# Reading substitutions in a minibinder against a SnoaL-like domain

The target was a SnoaL-like domain from Actinoalloteichus, possibly one part of a larger protein. Its site combined strands and loops bearing aromatic, polar and charged side chains with a short charged stretch of helix and a leucine-rich segment near the N-terminus.

Target sequence: MTGRPMWTLPLTLLLAAGTLAGCTGATDAAPDRGGSAESGPGDASESPDDGAAADVAAPAAAYVTAVAEGDLDGLVDAFDPDGEVIDVTRRIAGHDAIRAWADREVIGGSLAVLEVMPTSDGQELLVHWAPAGSDGWQARYRFTFESDRIAVADLQYA

The starting binder had 93 residues and four helices: SEEEMKEIIEKLREILENEGKDEAMEYIRDEFKEHYPDEELDEIYDQAFEDLKEILEDYLDDEDPDDEEFEKNISNFLKKLKWRLKRVEEEQQ

The predicted pose of the binder on its target:
Amino acid sequence: MTGRPMWTLPLTLLLAAGTLAGCTGATDAAPDRGGSAESGPGDASESPDDGAAADVAAPAAAYVTAVAEGDLDGLVDAFDPDGEVIDVTRRIAGHDAIRAWADREVIGGSLAVLEVMPTSDGQELLVHWAPAGSDGWQARYRFTFESDRIAVADLQYA
Amino acid sequence: SEEEMKEIIEKLREILENEGKDEAMEYIRDEFKEHYPDEELDEIYDQAFEDLKEILEDYLDDEDPDDEEFEKNISNFLKKLKWRLKRVEEEQQ
Repeated sequence: MTGRPMWTLPLTLLLAAGTLAGCTGATDAAPDRGGSAESGPGDASESPDDGAAADVAAPAAAYVTAVAEGDLDGLVDAFDPDGEVIDVTRRIAGHDAIRAWADREVIGGSLAVLEVMPTSDGQELLVHWAPAGSDGWQARYRFTFESDRIAVADLQYA
Repeated sequence: SEEEMKEIIEKLREILENEGKDEAMEYIRDEFKEHYPDEELDEIYDQAFEDLKEILEDYLDDEDPDDEEFEKNISNFLKKLKWRLKRVEEEQQ
């Protein structure tokens, strides 16, 4: 047995990892045609999942909104100055590190909130996260809140 | 592709069960290094290995592991690692 399946075809792997096919629904038949969101309420047309977003507590909502708007300053400002991100196992602590991480790995992506669950010290979101150019994956973001800001954003695979 | 992902996951599980965690991690490193060999990417590999190690250890430590959850976690890990490696390569052009 060669032990080398089709992994040696990097172009194919690129297509598999970057396709739009299945992560956000099979068809684009829905909302773009509804372009009625021009009236411009405060959060018009940025999230494909409006219902779940309504239950997101304000500090986590600032994060979600910042991602939707591509707002790096807003994303960083959602965190306490001593706040941190835990990206699976990687600890990213403080505004400077969070800014560098978000600029490289978050801004430009798509974040859809699928479920909202309260926790004793914050809120946990089931999300679909798709960094720029990817069809993404589901993840669990557990936000710990302190003084109306995010103290910890613990980002795990779902 | 999805089929390539399934084949990698199937091979990874076989190595994990027959040879162990370190050999499974080396298999993934070798597969990705074949396509993303740049030494400037080594820090990303090292960080990703900690994520992979956690997935493999959880699978091995569970007396009744959930194969579907394992495959999902590995699939998501592989997608994220590939995205990170590709992102840095594009910045270094």

All structures and effects on binding here were computed predictions, and none was measured. Each design was made from the running best and compared with it.

## 1. Glu34Asp

With Glu34Asp in helix 2, predicted binding was essentially untouched. The glutamate had only grazed target Thr8, and the shorter aspartate grazed target Gly3 instead. Neither acid appeared to contribute much, and the starting design remained the running best.

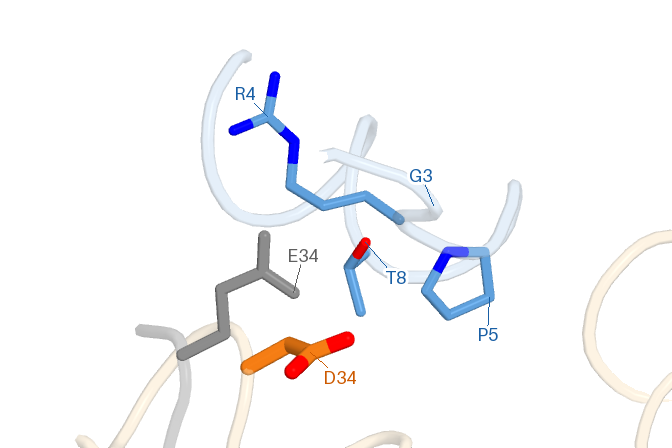
Glu34Asp near target Gly3 and Thr8, with the old side chain gray, the new one orange and target residues blue. Throughout, dashed lines are the polar contacts of just the one model drawn; the discussion ignores those that don't recur across predictions.

## 2. Arg84Thr

The predicted effect of Arg84Thr, in helix 4, was much weaker binding. The arginine had formed a salt bridge with target Glu105, despite lying near the positive target Arg90. Short, neutral threonine held no lasting contact, and the binder shifted. The salt bridge was probably worth more than the nearby repulsion cost.

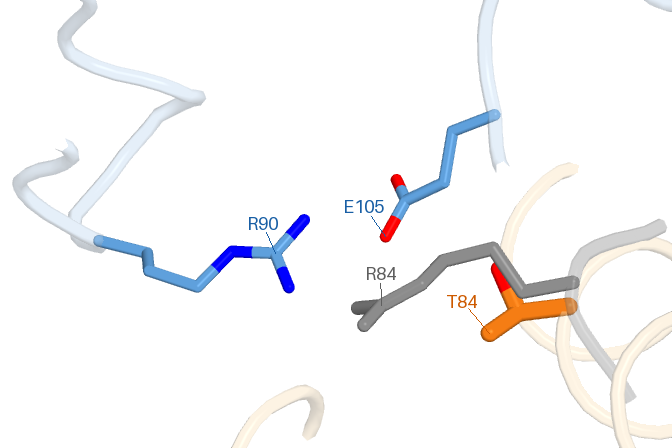
Arg84Thr with target Arg90 and Glu105.

## 3. Glu4Arg/Tyr36Ala/Lys80Met

The model suggested that Glu4Arg/Tyr36Ala/Lys80Met greatly loosened binding. Beforehand, Glu4 in helix 1 had rested on target Met6, the loop residue Tyr36 had no stable target contact, and Lys80 in helix 4 had paired with target Asp87 and lain against target Trp137. The variant could not be placed reliably on the target, so no single substitution could be blamed.

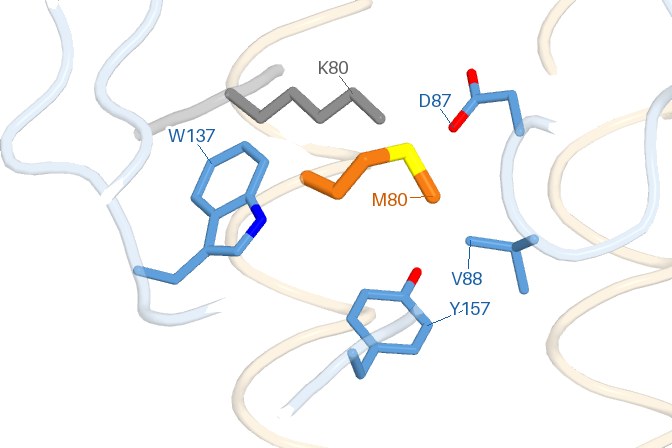
Lys80Met with target Asp87, Trp137 and Tyr157.

## 4. Asn76Ala

With Asn76Ala in helix 4, binding was expected to improve. Both side chains lay against target Trp137 and Tyr157, but a small methyl group plausibly suited these rings better than a polar amide. Binder Asn73 now met target Tyr157, and binder Lys79 hydrogen-bonded to the backbone of target Gly136, although binder Glu31 lost its bond to target Trp7. This design became the running best.

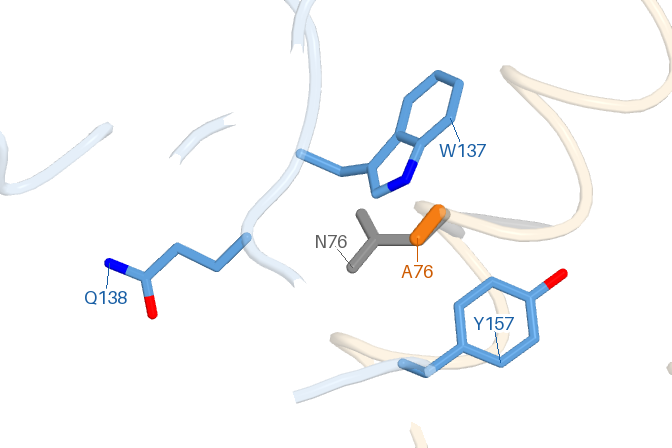
Asn76Ala with target Trp137, Gln138 and Tyr157.

## 5. Asp51Arg

The modeled effect of Asp51Arg, in helix 3, was weaker binding. The aspartate had hydrogen-bonded to both the backbone and side chain of target Thr89. Arginine still touched target Val88 and reached Tyr157, but lost those bonds, and the shifted binder also lost the salt bridge from its Arg84 to target Glu105. This loop seemed to favor a short hydrogen-bond acceptor.

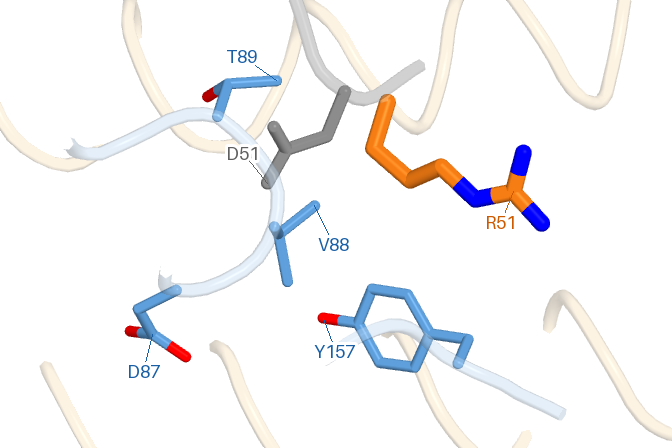
Asp51Arg with target Val88, Thr89 and Tyr157.

## 6. Gln47Met

The modeled complex suggested that Gln47Met, in helix 3, loosened binding. Methionine lay against target Arg90 as glutamine had, but the binder moved and its Glu50 left target Thr89. An amide may have suited this polar edge better, though the contacts offered no clear explanation.

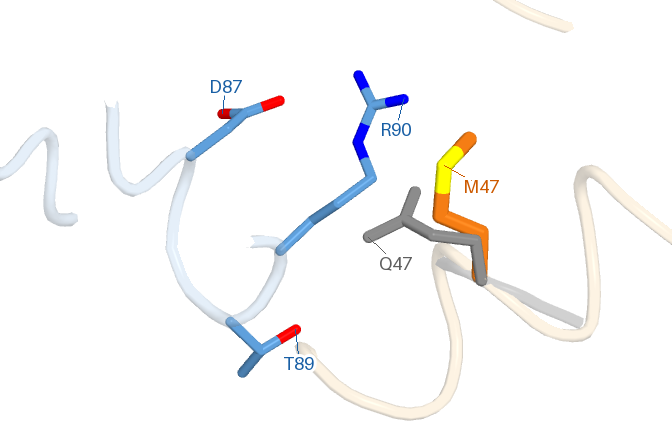
Gln47Met with target Asp87, Thr89 and Arg90.

## 7. Lys80Val

With Lys80Val in helix 4, predicted binding was severely compromised. Valine kept the contact with target Trp137 and removed a positive charge near target Arg90, but gave up the salt bridge to target Asp87. Binder Arg84 took over that partner in a shifted pose. Valine probably offered too little in exchange, and its branched shape is also unfavorable in helices.

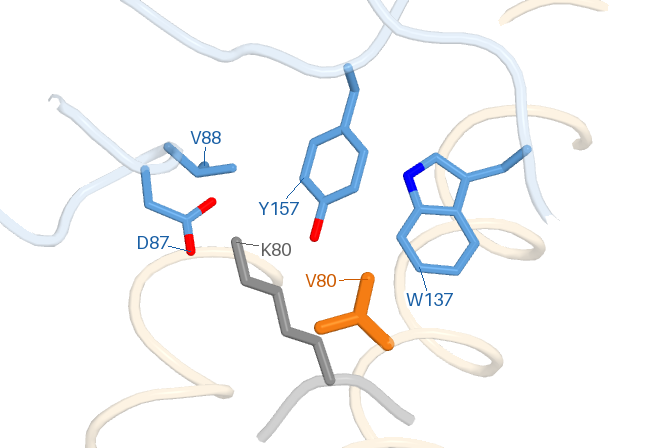
Lys80Val with target Asp87, Trp137 and Tyr157.

## 8. His35Ser

The predicted effect of His35Ser, in helix 2, was neither stronger nor weaker binding. The histidine had touched target Trp7 in the starting design but had no persistent partner in the running best. Serine merely brushed target Pro5 and Thr8, so little seemed to be at stake.

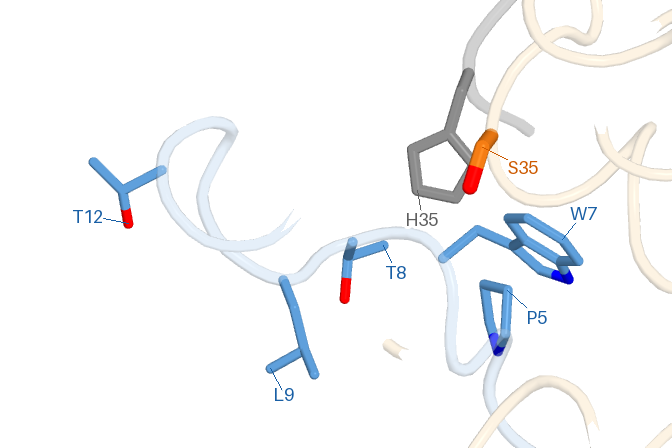
His35Ser near target Pro5, Trp7 and Thr8.

## 9. Lys80His

The model suggested that Lys80His, in helix 4, tightened binding. Like valine, histidine gave up the salt bridge to target Asp87 and avoided the repulsion from target Arg90. As the binder repositioned, however, its ring lay against both target Trp137 and Tyr157 and hydrogen-bonded to the tyrosine. Engaging both aromatics probably more than repaid the lost charge pair. This design became the running best.

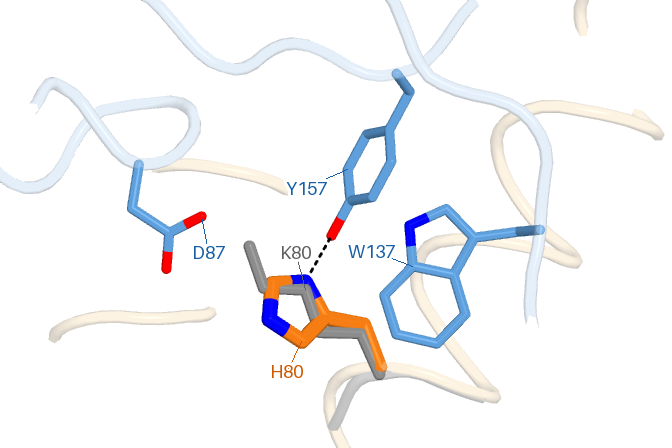
Lys80His with target Asp87, Trp137 and Tyr157, the old binder laid onto the new pose.

## 10. Tyr27Phe

With Tyr27Phe in helix 2, computed binding stayed about the same. Neither ring had a steady hold on the target, so the hydroxyl had no interface role to lose. The pose moved and binder Lys72 gained a hydrogen bond to target Gln138, without evident benefit.

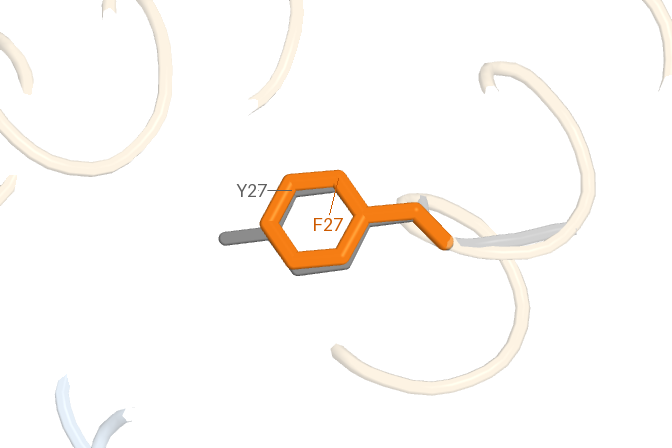
Tyr27Phe, the old binder laid onto the new pose, with no target residue close enough to draw.

## 11. Glu2Lys

The expected effect of Glu2Lys, in helix 1, was little change in binding. Neither side chain engaged the target, which probably explained why the charge reversal was tolerated. The pose shifted and brought binder Glu4 against target Leu13.

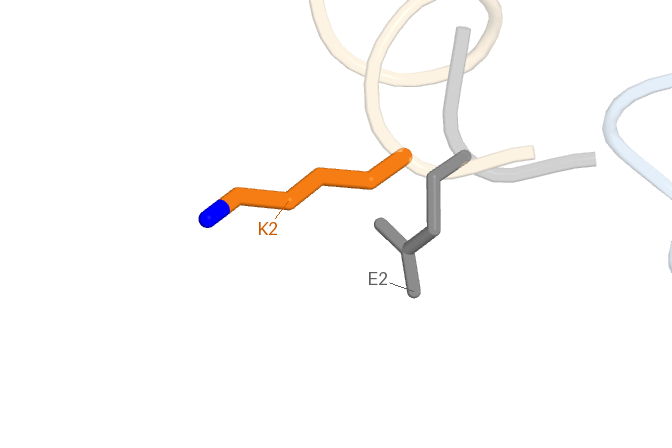
Glu2Lys, the old binder laid onto the new pose, with no target residue in range.

## 12. Glu7Gln/Trp83Phe/Glu89Leu

The modeled complex suggested that Glu7Gln/Trp83Phe/Glu89Leu tightened binding. Binder positions 7 (helix 1) and 89 (helix 4) made no lasting target contact before or after. In helix 4, Phe83 kept tryptophan's packing against target Glu105 and Pro131 but lost its hydrogen bond to the backbone of target Ala132, and the pose shifted.

The smaller ring may have fitted better, or removing two acids may have helped against an acidic target, but the effects could not be separated. All three substitutions passed into the running best.

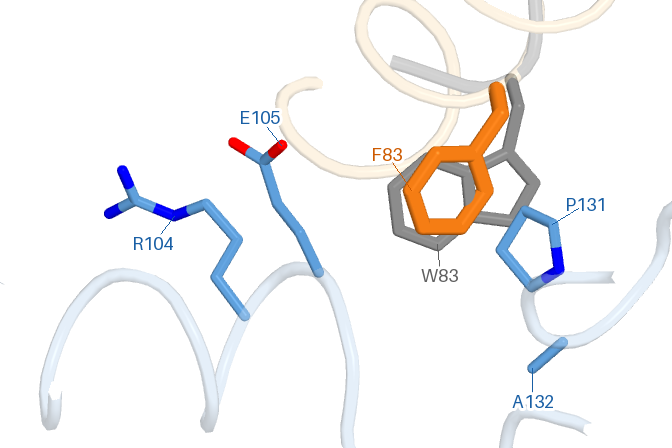
Trp83Phe with target Glu105, Pro131 and Ala132, the old binder laid onto the new pose.

## 13. Glu23Ala/Asp30Glu/Glu68Lys

With Glu23Ala/Asp30Glu/Glu68Lys, predicted binding was largely unaffected. Binder positions 23 and 30 (helix 2) and 68 (helix 4) lacked stable target contacts with either set of side chains. Making the binder less negative was therefore not enough in itself.

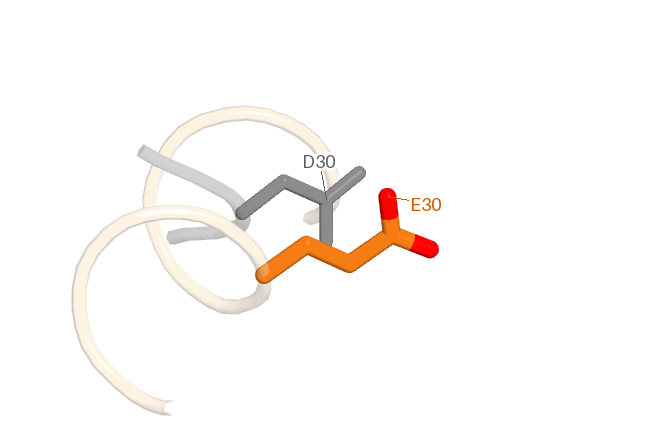
Asp30Glu, with no target residue near enough to show.

## 14. Glu50Thr

The computed effect of Glu50Thr, in helix 3, was about equal binding. Threonine rested on target Thr89 as glutamate had, suggesting that this contact needed no charge. The binder shifted and its Lys72 bonded to target Gln138, again to no clear advantage.

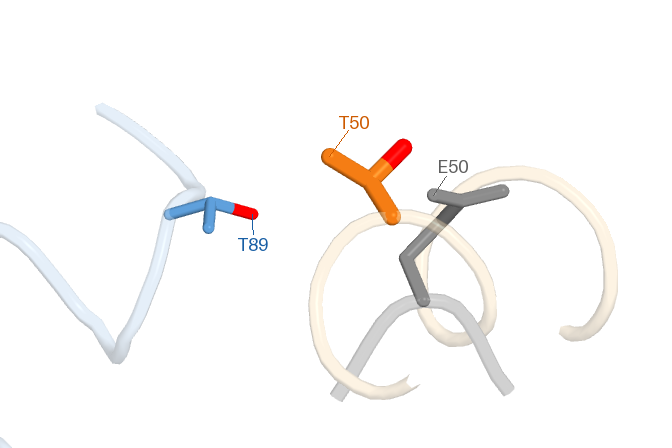
Glu50Thr with target Thr89.

## 15. Glu34Asp/Gln47Arg/Asp51Ala

The model suggested that Glu34Asp/Gln47Arg/Asp51Ala loosened binding. Binder position 34 in helix 2 stayed out of steady contact. In helix 3, Gln47 had by now been hydrogen-bonding to target Thr89, and arginine still bonded to that residue but lost the packing on target Arg90. Ala51 lost aspartate's bonds to target Thr89 and only skimmed the surface, while binder Glu54 left that threonine as the pose moved.

Losing Asp51 was a plausible cause, consistent with design 5, but Gln47Arg could also have contributed.

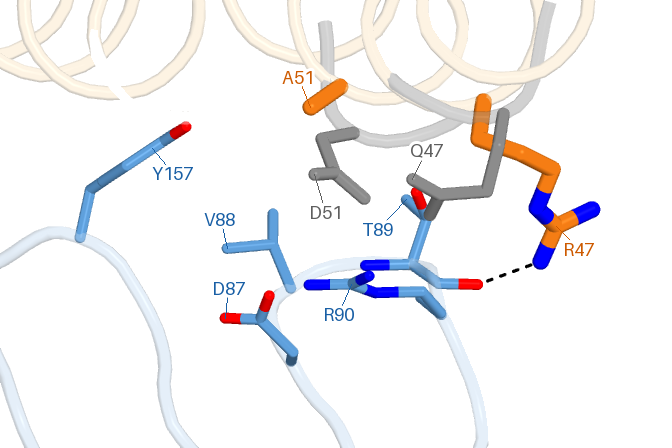
Asp51Ala and Gln47Arg with target Val88, Thr89 and Arg90.

## 16. Tyr27Phe

When Tyr27Phe was tried on the newer running best, predicted binding was again much the same. The pose shifted, but this helix 2 ring still found no regular partner on the target, with or without its hydroxyl.

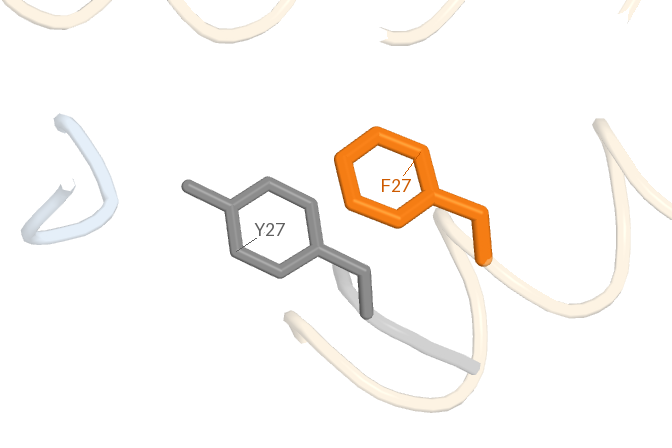
Tyr27Phe, with no target residue within drawing range.

## 17. Asn73Gln

The modeled effect of Asn73Gln, in helix 4, was no appreciable change in binding. Asparagine had brushed target Tyr157 and Ala158, whereas the longer glutamine hydrogen-bonded to the backbone of Ala158 in a shifted pose. A bond to the end of a chain, where water probably competes, may be worth little.

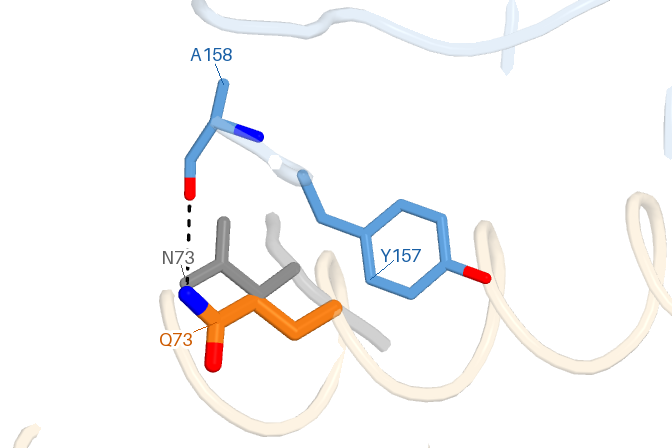
Asn73Gln with target Tyr157 and Ala158.

## The best design and what the target favored

Design 12 was the best overall, carrying Glu7Gln/Asn76Ala/Lys80His/Trp83Phe/Glu89Leu. It was predicted to bind far better than the starting design, with a confidently modeled interface.

Final sequence: SEEEMKQIIEKLREILENEGKDEAMEYIRDEFKEHYPDEELDEIYDQAFEDLKEILEDYLDDEDPDDEEFEKNISAFLKHLKFRLKRVLEEQQ

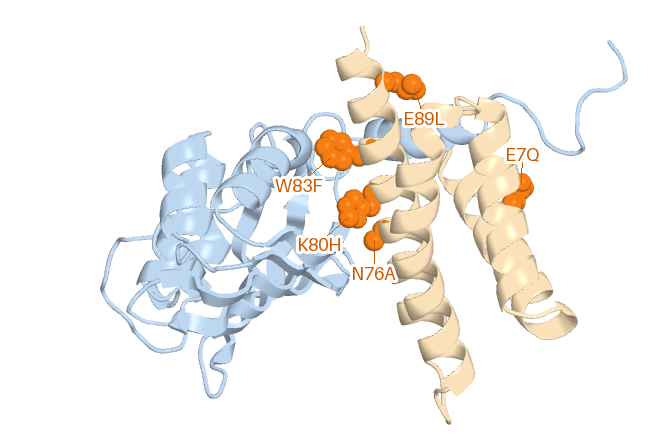
The whole final complex, with the target pale blue, the binder pale orange and side chains that differ from the start as orange spheres.

The predictions favored an interface centered on binder helices 3 and 4. Against target Trp137 and Tyr157, they preferred small, nonpolar Ala76 and a hydrogen-bonding ring, His80, flanked by binder Ile55, Phe77 and Lys79. An aromatic residue at binder position 83 covered target Pro131, with phenylalanine sufficient. At target Thr89 and Arg90, they favored the short acceptor Asp51 and the polar amide Gln47.

The charged helix was met by binder Arg84, paired with target Glu105, and by binder Arg87 and Glu91 against target Arg104, although the last two were never varied. Binder helices 1 and 2 lay against target Leu11, Leu14 and Leu15, but their partners had changed since the start, making those contacts less certain guides.

The predictions argued against shortening binder Arg84 to threonine, placing valine at 80 or methionine at 47, and giving up the hydrogen bonds of Asp51. Substitutions confined to the margins or to positions without target contact made little difference.